A helical minibinder against a bacterial DUF4258 protein

The binder covers a patch of β-sheet on a bacterial DUF4258 domain-containing protein, along with adjoining loops and the edge of a helix. Aromatic and aliphatic side chains lie here among lysines, arginines and scattered acidic residues. The 92-residue minibinder meets this surface mainly through its third helix. All structures are modeled, so every effect on binding is a prediction rather than a measurement.

Target sequence: MKLITKIRNYIKNGKYEVTEHADKEAQDDDVSISDIKNAILNGEIVKKYTHDPRGTRYKILGKTLDNQDLFVICKFNDIQEVKIITVFIKEEP

Starting binder: EEEEEEEAIEELRRLIAKLEEAMERFAAEEEETESKSRRRRRRRRYFEEFRKAFRHYLRKLVKRKLSEEQKEEIRQLTDYFYDFIDDVSRRR

Predicted starting complex, target first:
């Protein structure tokens, strides 16, 4: 089973949390929780940060419900949930 | 001057190192004479100073021309910091 499929299953089953920082970042960009979930459910892992002693973080690129590119940084935590650490809109130069 | 960007990034690194040191001390000791609510308030105030300092140096980097390597490092430092401080400030 692909890693992104495992993350999506956690999201579908409600086994995730959003940090205070990620919630603040989402609010600042008018990104809803539905947008974050959509980006994970239809996006792909584009980078893994494996050098972090606190665990591997995954950078997912997906689409919001209104079709904007959204990056989601997440990890698995020690209570069998996906922790959403940061979200931000992909900027076009 | 490009040195200002590197100086601010170094301050972010230093703040993370200081946070790690403080948390090792907190993890090793608990004060039994302090109520849970008072301990929670004290920890919240302590970690708010780290959040303020970290944001301060991040803001110095807004609108700066950064190399791709610098952008990547700042991303990693930022994500590490907020993951870490979230874990420690939510202590039960």
């Amino acid at each position: 089973m692909k890693l992104i499929t495992k993350i999506r299953n956690y999201i579908k089953n409600g086994k995730y949390e959003v940090t205070e920082h990620a919630d603040k970042e989402a609010q600042d960009d008018d990104v809803s929780i539905s947008d974050i979930k959509n980006a994970i459910l239809n996006g792909e892992i584009v980078k893994k940060y494996t050098h972090d002693p606190r665990g591997t973080r995954y950078k997912i690129l997906g689409k919001t419900l209104d079709n904007q590119d959204l990056f989601v940084i997440c990890k698995f935590n020690d209570i069998q949930e996906v922790k959403i650490i940061t979200v931000f809109i992909k900027e076009e130069p | 001057e490009e040195e200002e960007e590197e100086e601010a990034i170094e301050e972010l690194r230093r703040l993370i190192a200081k946070l790690e040191e403080a948390m090792e001390r907190f993890a090793a000791e608990e004060e039994e004479t302090e109520s849970k609510s008072r301990r929670r308030r004290r920890r919240r105030r302590y970690f708010e100073e780290f959040r303020k300092a970290f944001r301060h140096y991040l803001r110095k980097l807004v609108k700066r021309k950064l190399s791709e390597e610098q952008k990547e490092e700042i991303r990693q430092l930022t994500d590490y910091f907020y993951d870490f401080i979230d874990d420690v400030s939510r202590r039960r």

Each round mutates the incumbent, the best design so far. With Asp79Ala and Tyr80Glu, the starting binder ends up with far worse predicted binding. Its Asp79 had paired with target Arg57, while Tyr80 lay against the target's Asp52, Pro53 and Arg54. The variant has no reliable pose; a carboxylate replacing the ring beside Asp52 may be repelled.

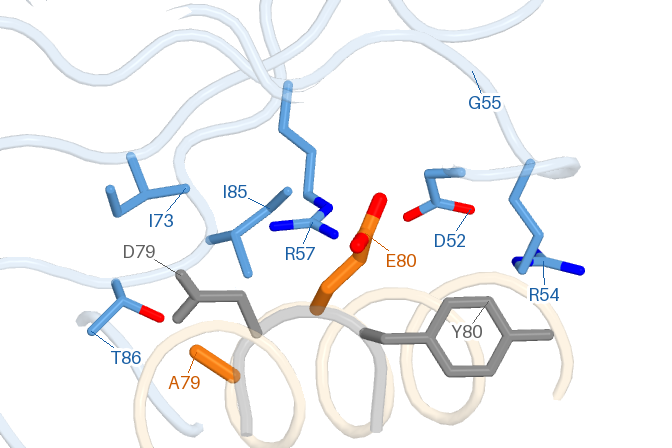
Tyr80Glu and Asp79Ala, laid onto the earlier pose, appear with old side chains gray, new ones orange and target residues, including Asp52, Arg57 and Ile73, blue. Only one of the repeated predictions is pictured each time, with dashes for its possible hydrogen bonds; the text follows the consensus of the predictions, so the two can differ.

Round two places Glu20Phe, Arg51Phe and Arg75His on the binder, and computed affinity falls far below the incumbent's. Arg51 had paired with target Glu20 and Arg75 had rested on target Phe88, while the binder's own Glu20 had no lasting partner. The variant cannot be placed confidently, leaving the cause unresolved.

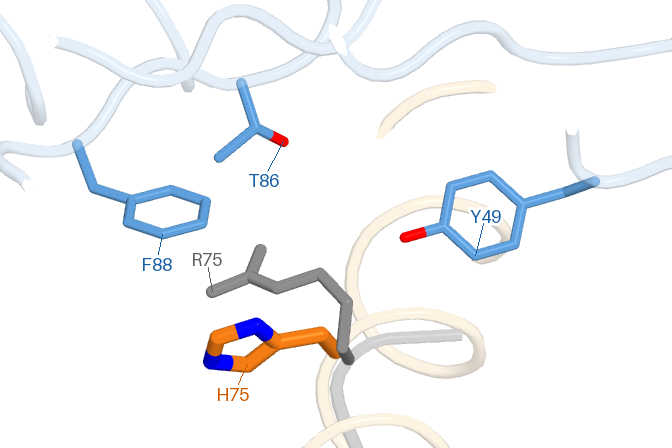
Arg75His is shown with target Tyr49, Thr86 and Phe88.

Introducing Arg75His, Asp79Ala and Arg90Lys is predicted to raise binding greatly, and all three are carried forward. In a shifted pose, His75 keeps the contact with target Phe88, adds Phe71 and hydrogen-bonds to Lys59. Ala79 gives up the salt bridge to target Arg57 but stays against Ile73, a natural partner for a methyl group. Lys90 retains the pairing with target Glu17. The credit is shared, but Ala79 and His75 are evidently acceptable, which shifts suspicion to their earlier companions.

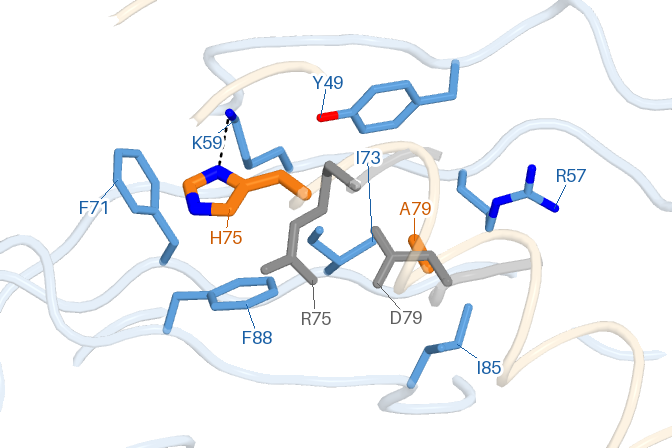
Arg75His and Asp79Ala are shown with target Arg57, Lys59, Phe71, Ile73 and Phe88.

Set against this new incumbent, the Arg51Phe and Glu72Asp variant is far inferior in modeled binding. Asp72 keeps glutamate's polar links to target Lys47, Tyr49 and Lys59, but binder His75 loses its hold on target Lys59 and Phe71. Position 51 has no stable contact before or after, so its part is unexplained.

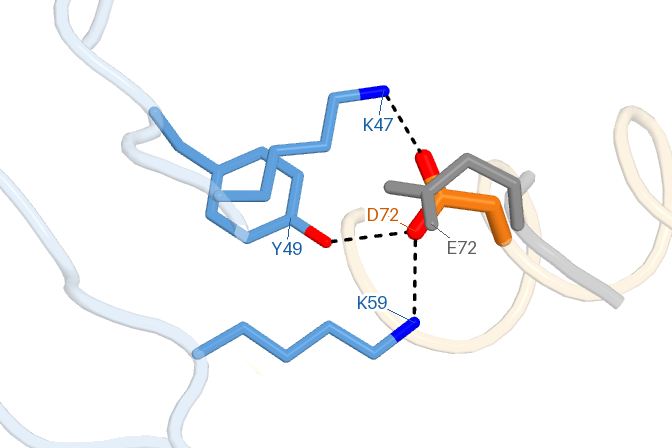
Glu72Asp is shown with target Lys47, Tyr49 and Lys59.

Ile74Val, His75Phe and Phe84Gln together render the binder much less potent in predicted binding. Phe75 touches target Lys59 and Phe88 but cannot form histidine's hydrogen bond, and it leaves target Phe71. Val74 loses a glancing contact with target Phe88, while Gln84 still meets target Arg54. The lost histidine is a plausible cause, though it is not isolated.

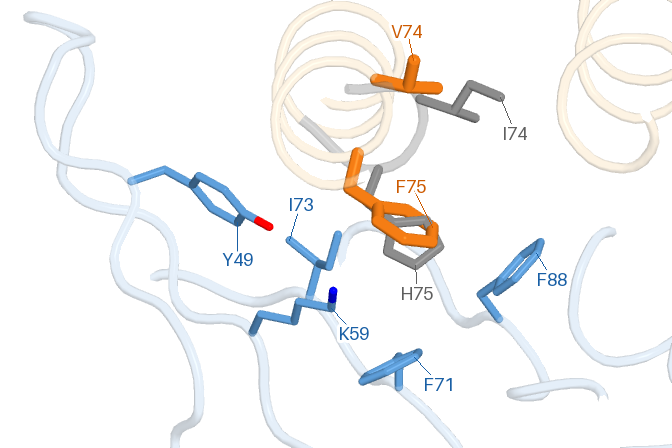
His75Phe and Ile74Val are shown with target Lys59, Phe71 and Phe88.

In the mutant bearing Leu58Arg and Glu72Asp, computed binding is roughly preserved, and the incumbent stays. Leu58 had grazed target His21; arginine instead reaches the backbone of target Pro93. Asp72 again holds target Lys47, Tyr49 and Lys59. The shorter acid thus seems tolerable, pointing to Arg51Phe as the likelier liability in round four.

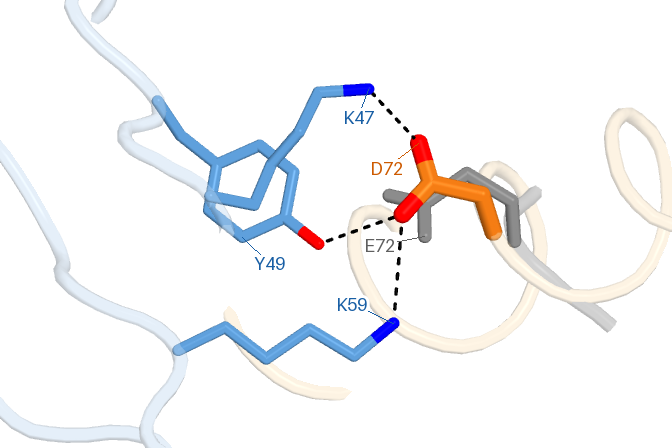
Glu72Asp appears beside target Lys47, Tyr49 and Lys59.

As for Leu58Phe, Tyr80Asp and Lys90Asp, the binder is expected to end up binding far worse. No dependable pose emerges. Tyr80 had lain against target Asp52 and Arg57, and Lys90 had paired with target Glu17, so each new aspartate could face a like charge.

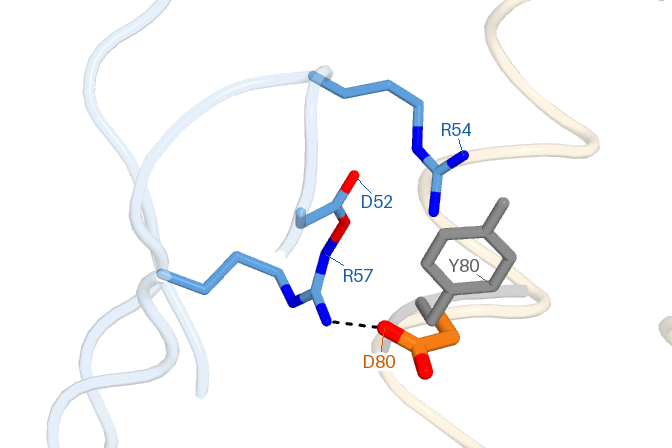
Tyr80Asp is shown with target Asp52, Arg54 and Arg57.

With Ala79Phe and Asp83Glu on the binder, predicted affinity drops steeply relative to the incumbent, and the pose becomes uncertain. Phenylalanine may not fit where alanine met target Ile73. Alternatively, lengthening Asp83 may disturb its salt bridges to the target's Arg57, Lys75 and Lys83, since ion pairs depend on geometry as well as charge.

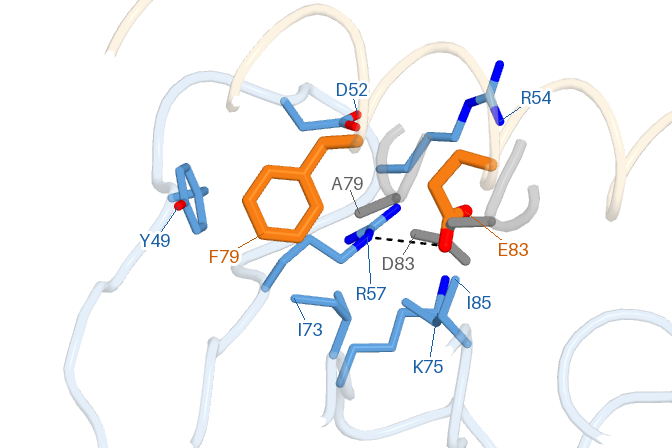
Asp83Glu and Ala79Phe are shown with target Arg57, Ile73, Lys75 and Ile85.

The Glu72Asp and His75Phe variant is compared with the incumbent, and its modeled binding is inferior. Asp72 retains its partners, whereas Phe75 keeps only target Phe88, and binder Thr78 slips off that same ring. Because Asp72 was tolerated in round six, the histidine's lost contacts offer the better explanation.

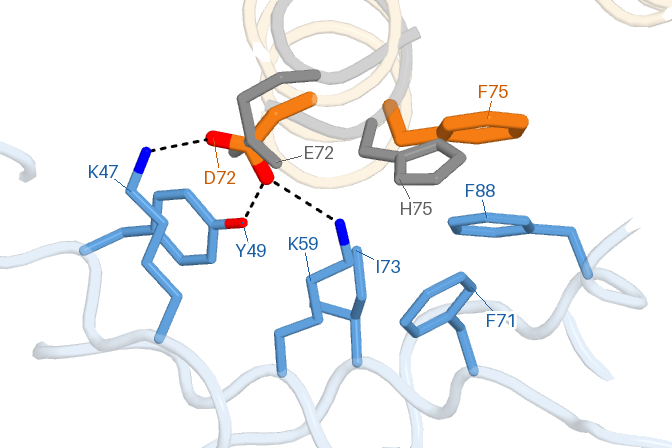
Glu72Asp and His75Phe are shown with target Lys47, Tyr49, Lys59, Phe71 and Phe88.

Introducing Arg55Lys, Glu72Asp and Gln76Gly is predicted to leave binding about intact, and none is kept. Position 55 loses its salt bridge to target Asp28, and Gly76 only brushes target Tyr49, where glutamine had rested. Asp72 still pairs with target Lys59. The sacrificed contacts appear to matter little.

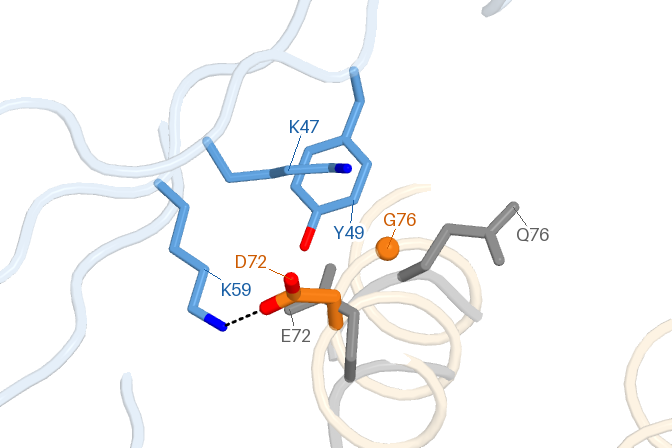
Glu72Asp and Gln76Gly are shown with target Lys47, Tyr49 and Lys59.

Thr78Tyr and Lys90Glu make for a far weaker predicted binder, with no trustworthy pose. Threonine had sat against target Thr86 and Phe88, where tyrosine may be too bulky. Glu90 would also turn an attraction to target Glu17 into a repulsion, as Asp90 may have done.

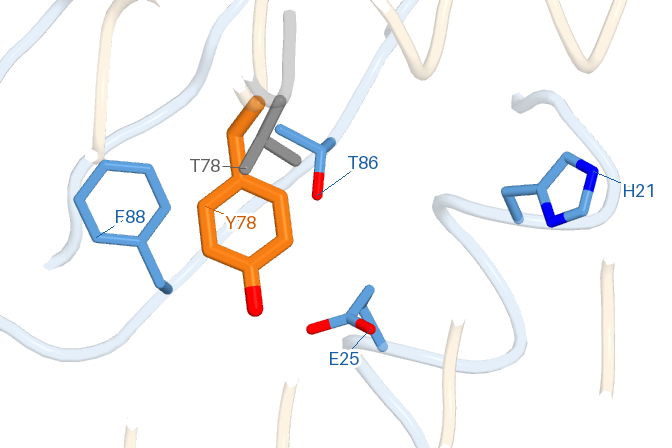
Thr78Tyr is shown with target His21, Glu25, Thr86 and Phe88.

For the mutant with Glu11Lys, Lys18Arg and Arg59Lys, computed binding is essentially preserved, and the incumbent stands. Positions 11 and 18, on the first helix, have no lasting target contact in either form. The binder's new Lys59 keeps arginine's salt bridge to target Asp28 and adds one to Glu25, without evident benefit.

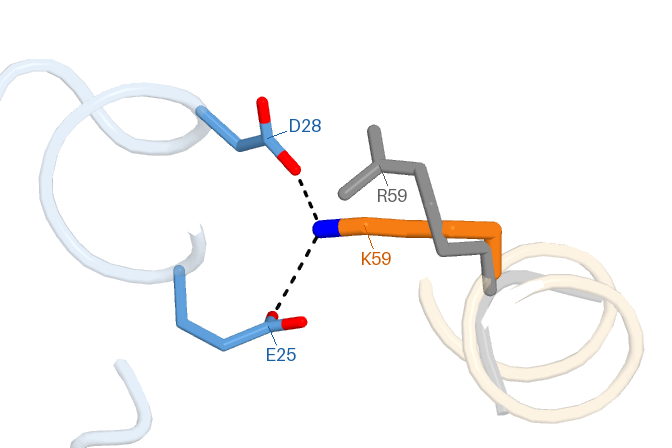
Arg59Lys is shown with target Glu25 and Asp28.

Given His75Phe and Phe84Tyr, the binder ends up far worse in modeled binding. Tyr84 lies against target Arg54 as phenylalanine did. Phe75 again forfeits the hydrogen bond to target Lys59 and the contact with Phe71, and binder Thr78 again leaves target Phe88. The recurrence suggests that an aromatic ring alone cannot replace histidine.

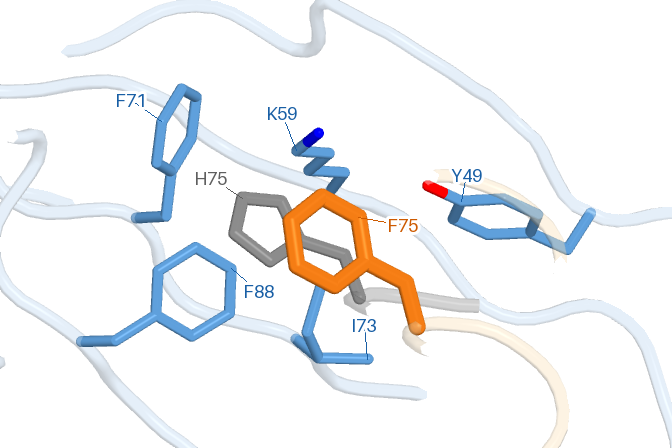
His75Phe is shown with target Lys59, Phe71, Ile73 and Phe88.

Placing Phe47Val and Leu58Arg on the binder increases predicted affinity over the incumbent, and both are carried forward. Position 47 makes no sustained target contact before or after, and position 58 trades a faint touch on target His21 for one on Phe88. Binder His75 now also rests against target Lys59, but that happened in neutral rounds too, so the contacts do not explain the gain.

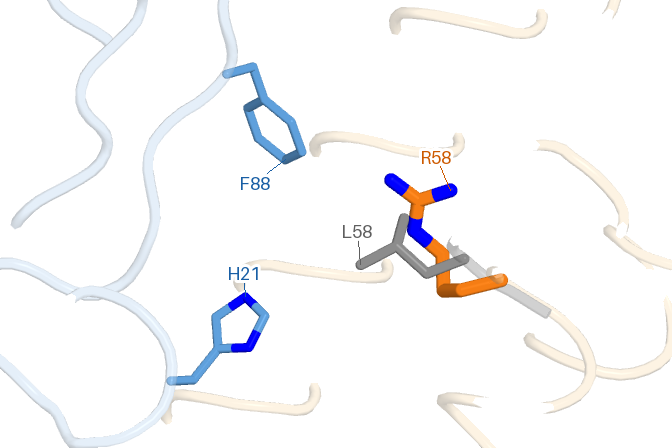
Leu58Arg is shown with target His21 and Phe88.

Against the updated incumbent, the Ala79Glu and Tyr80Asp variant proves far inferior in computed binding. The binder adopts a different pose, with Glu79 leaving target Ile73 for Lys37. Asp80 keeps none of tyrosine's contacts with target Asp52, Arg54 and Arg57. The adjacent acids probably suit neither the nonpolar Ile73 nor the acidic Asp52.

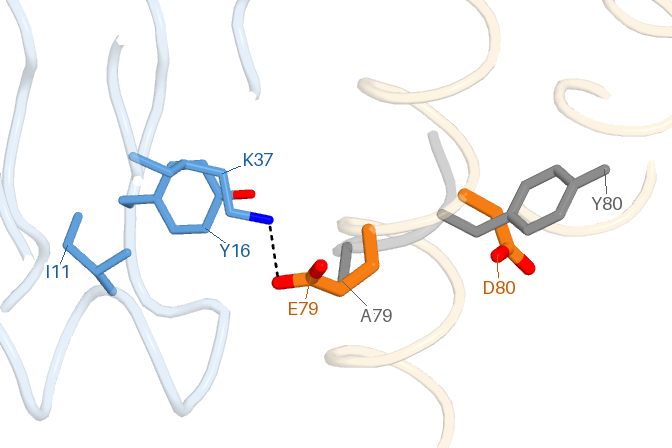
Ala79Glu and Tyr80Asp are shown with target Ile11, Tyr16 and Lys37, with the old binder laid onto the new pose.

Introducing Glu72Met, His75Tyr and Asp87Glu is expected to lower binding greatly, and no convincing pose results. Methionine cannot reproduce the salt bridge to target Lys59, tyrosine may crowd histidine's site by target Phe71 and Phe88, and Glu87 lengthens an acid that had paired with target Lys83. Their effects cannot be separated.

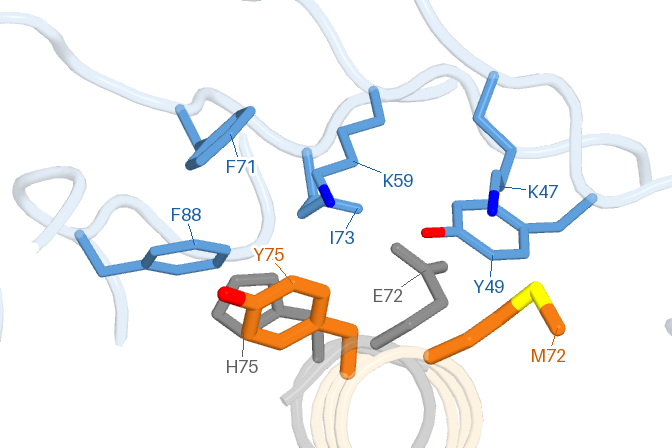
His75Tyr and Glu72Met are shown with target Lys47, Tyr49, Lys59, Phe71 and Phe88.

The best design overall comes from round fourteen and carries Phe47Val, Leu58Arg, Arg75His, Asp79Ala and Arg90Lys. Its interface is modeled with confidence, and its predicted binding is far better than the starting binder's.

Final binder: EEEEEEEAIEELRRLIAKLEEAMERFAAEEEETESKSRRRRRRRRYVEEFRKAFRHYRRKLVKRKLSEEQKEEIHQLTAYFYDFIDDVSKRR

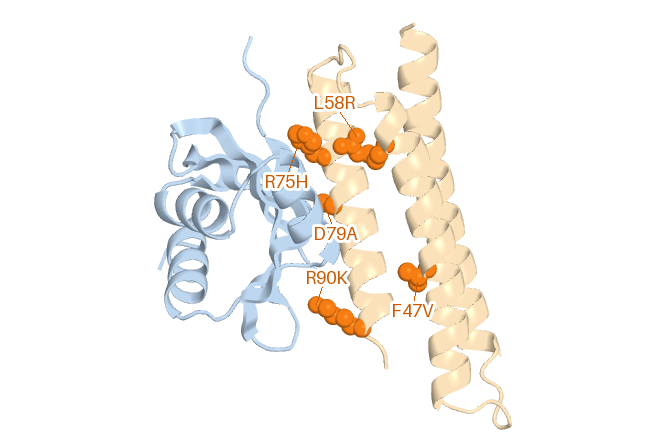
The whole final complex has the target pale blue, the binder pale orange and the side chains that differ from the start as orange spheres.

The predictions favor an interface carried by the binder's third helix, with compact side chains over the target's hydrophobic center. His75 combines contact with target Phe71 and Phe88 and a hydrogen bond to Lys59, while Thr78 and Ala79 fit against target Phe88 and Ile73. Tyr80 covers the target's Asp52 loop, with Phe84 against target Arg54. Complementary charges surround this center: glutamate or aspartate at 72 for target Lys59, Asp83 for target Arg57, Lys75 and Lys83, Asp86 and Asp87 for that same Lys83, and a basic residue at 90 for target Glu17. On the second helix, Val47 and Arg58 are favored as a pair, for unclear reasons.

The models disfavor phenylalanine at binder position 75 and acids at 80 or 90 most consistently. Bulk at 78 or 79, glutamate at 79 or 83, tyrosine at 75 and phenylalanine at 51 are also suspect, although each was seen only alongside other mutations.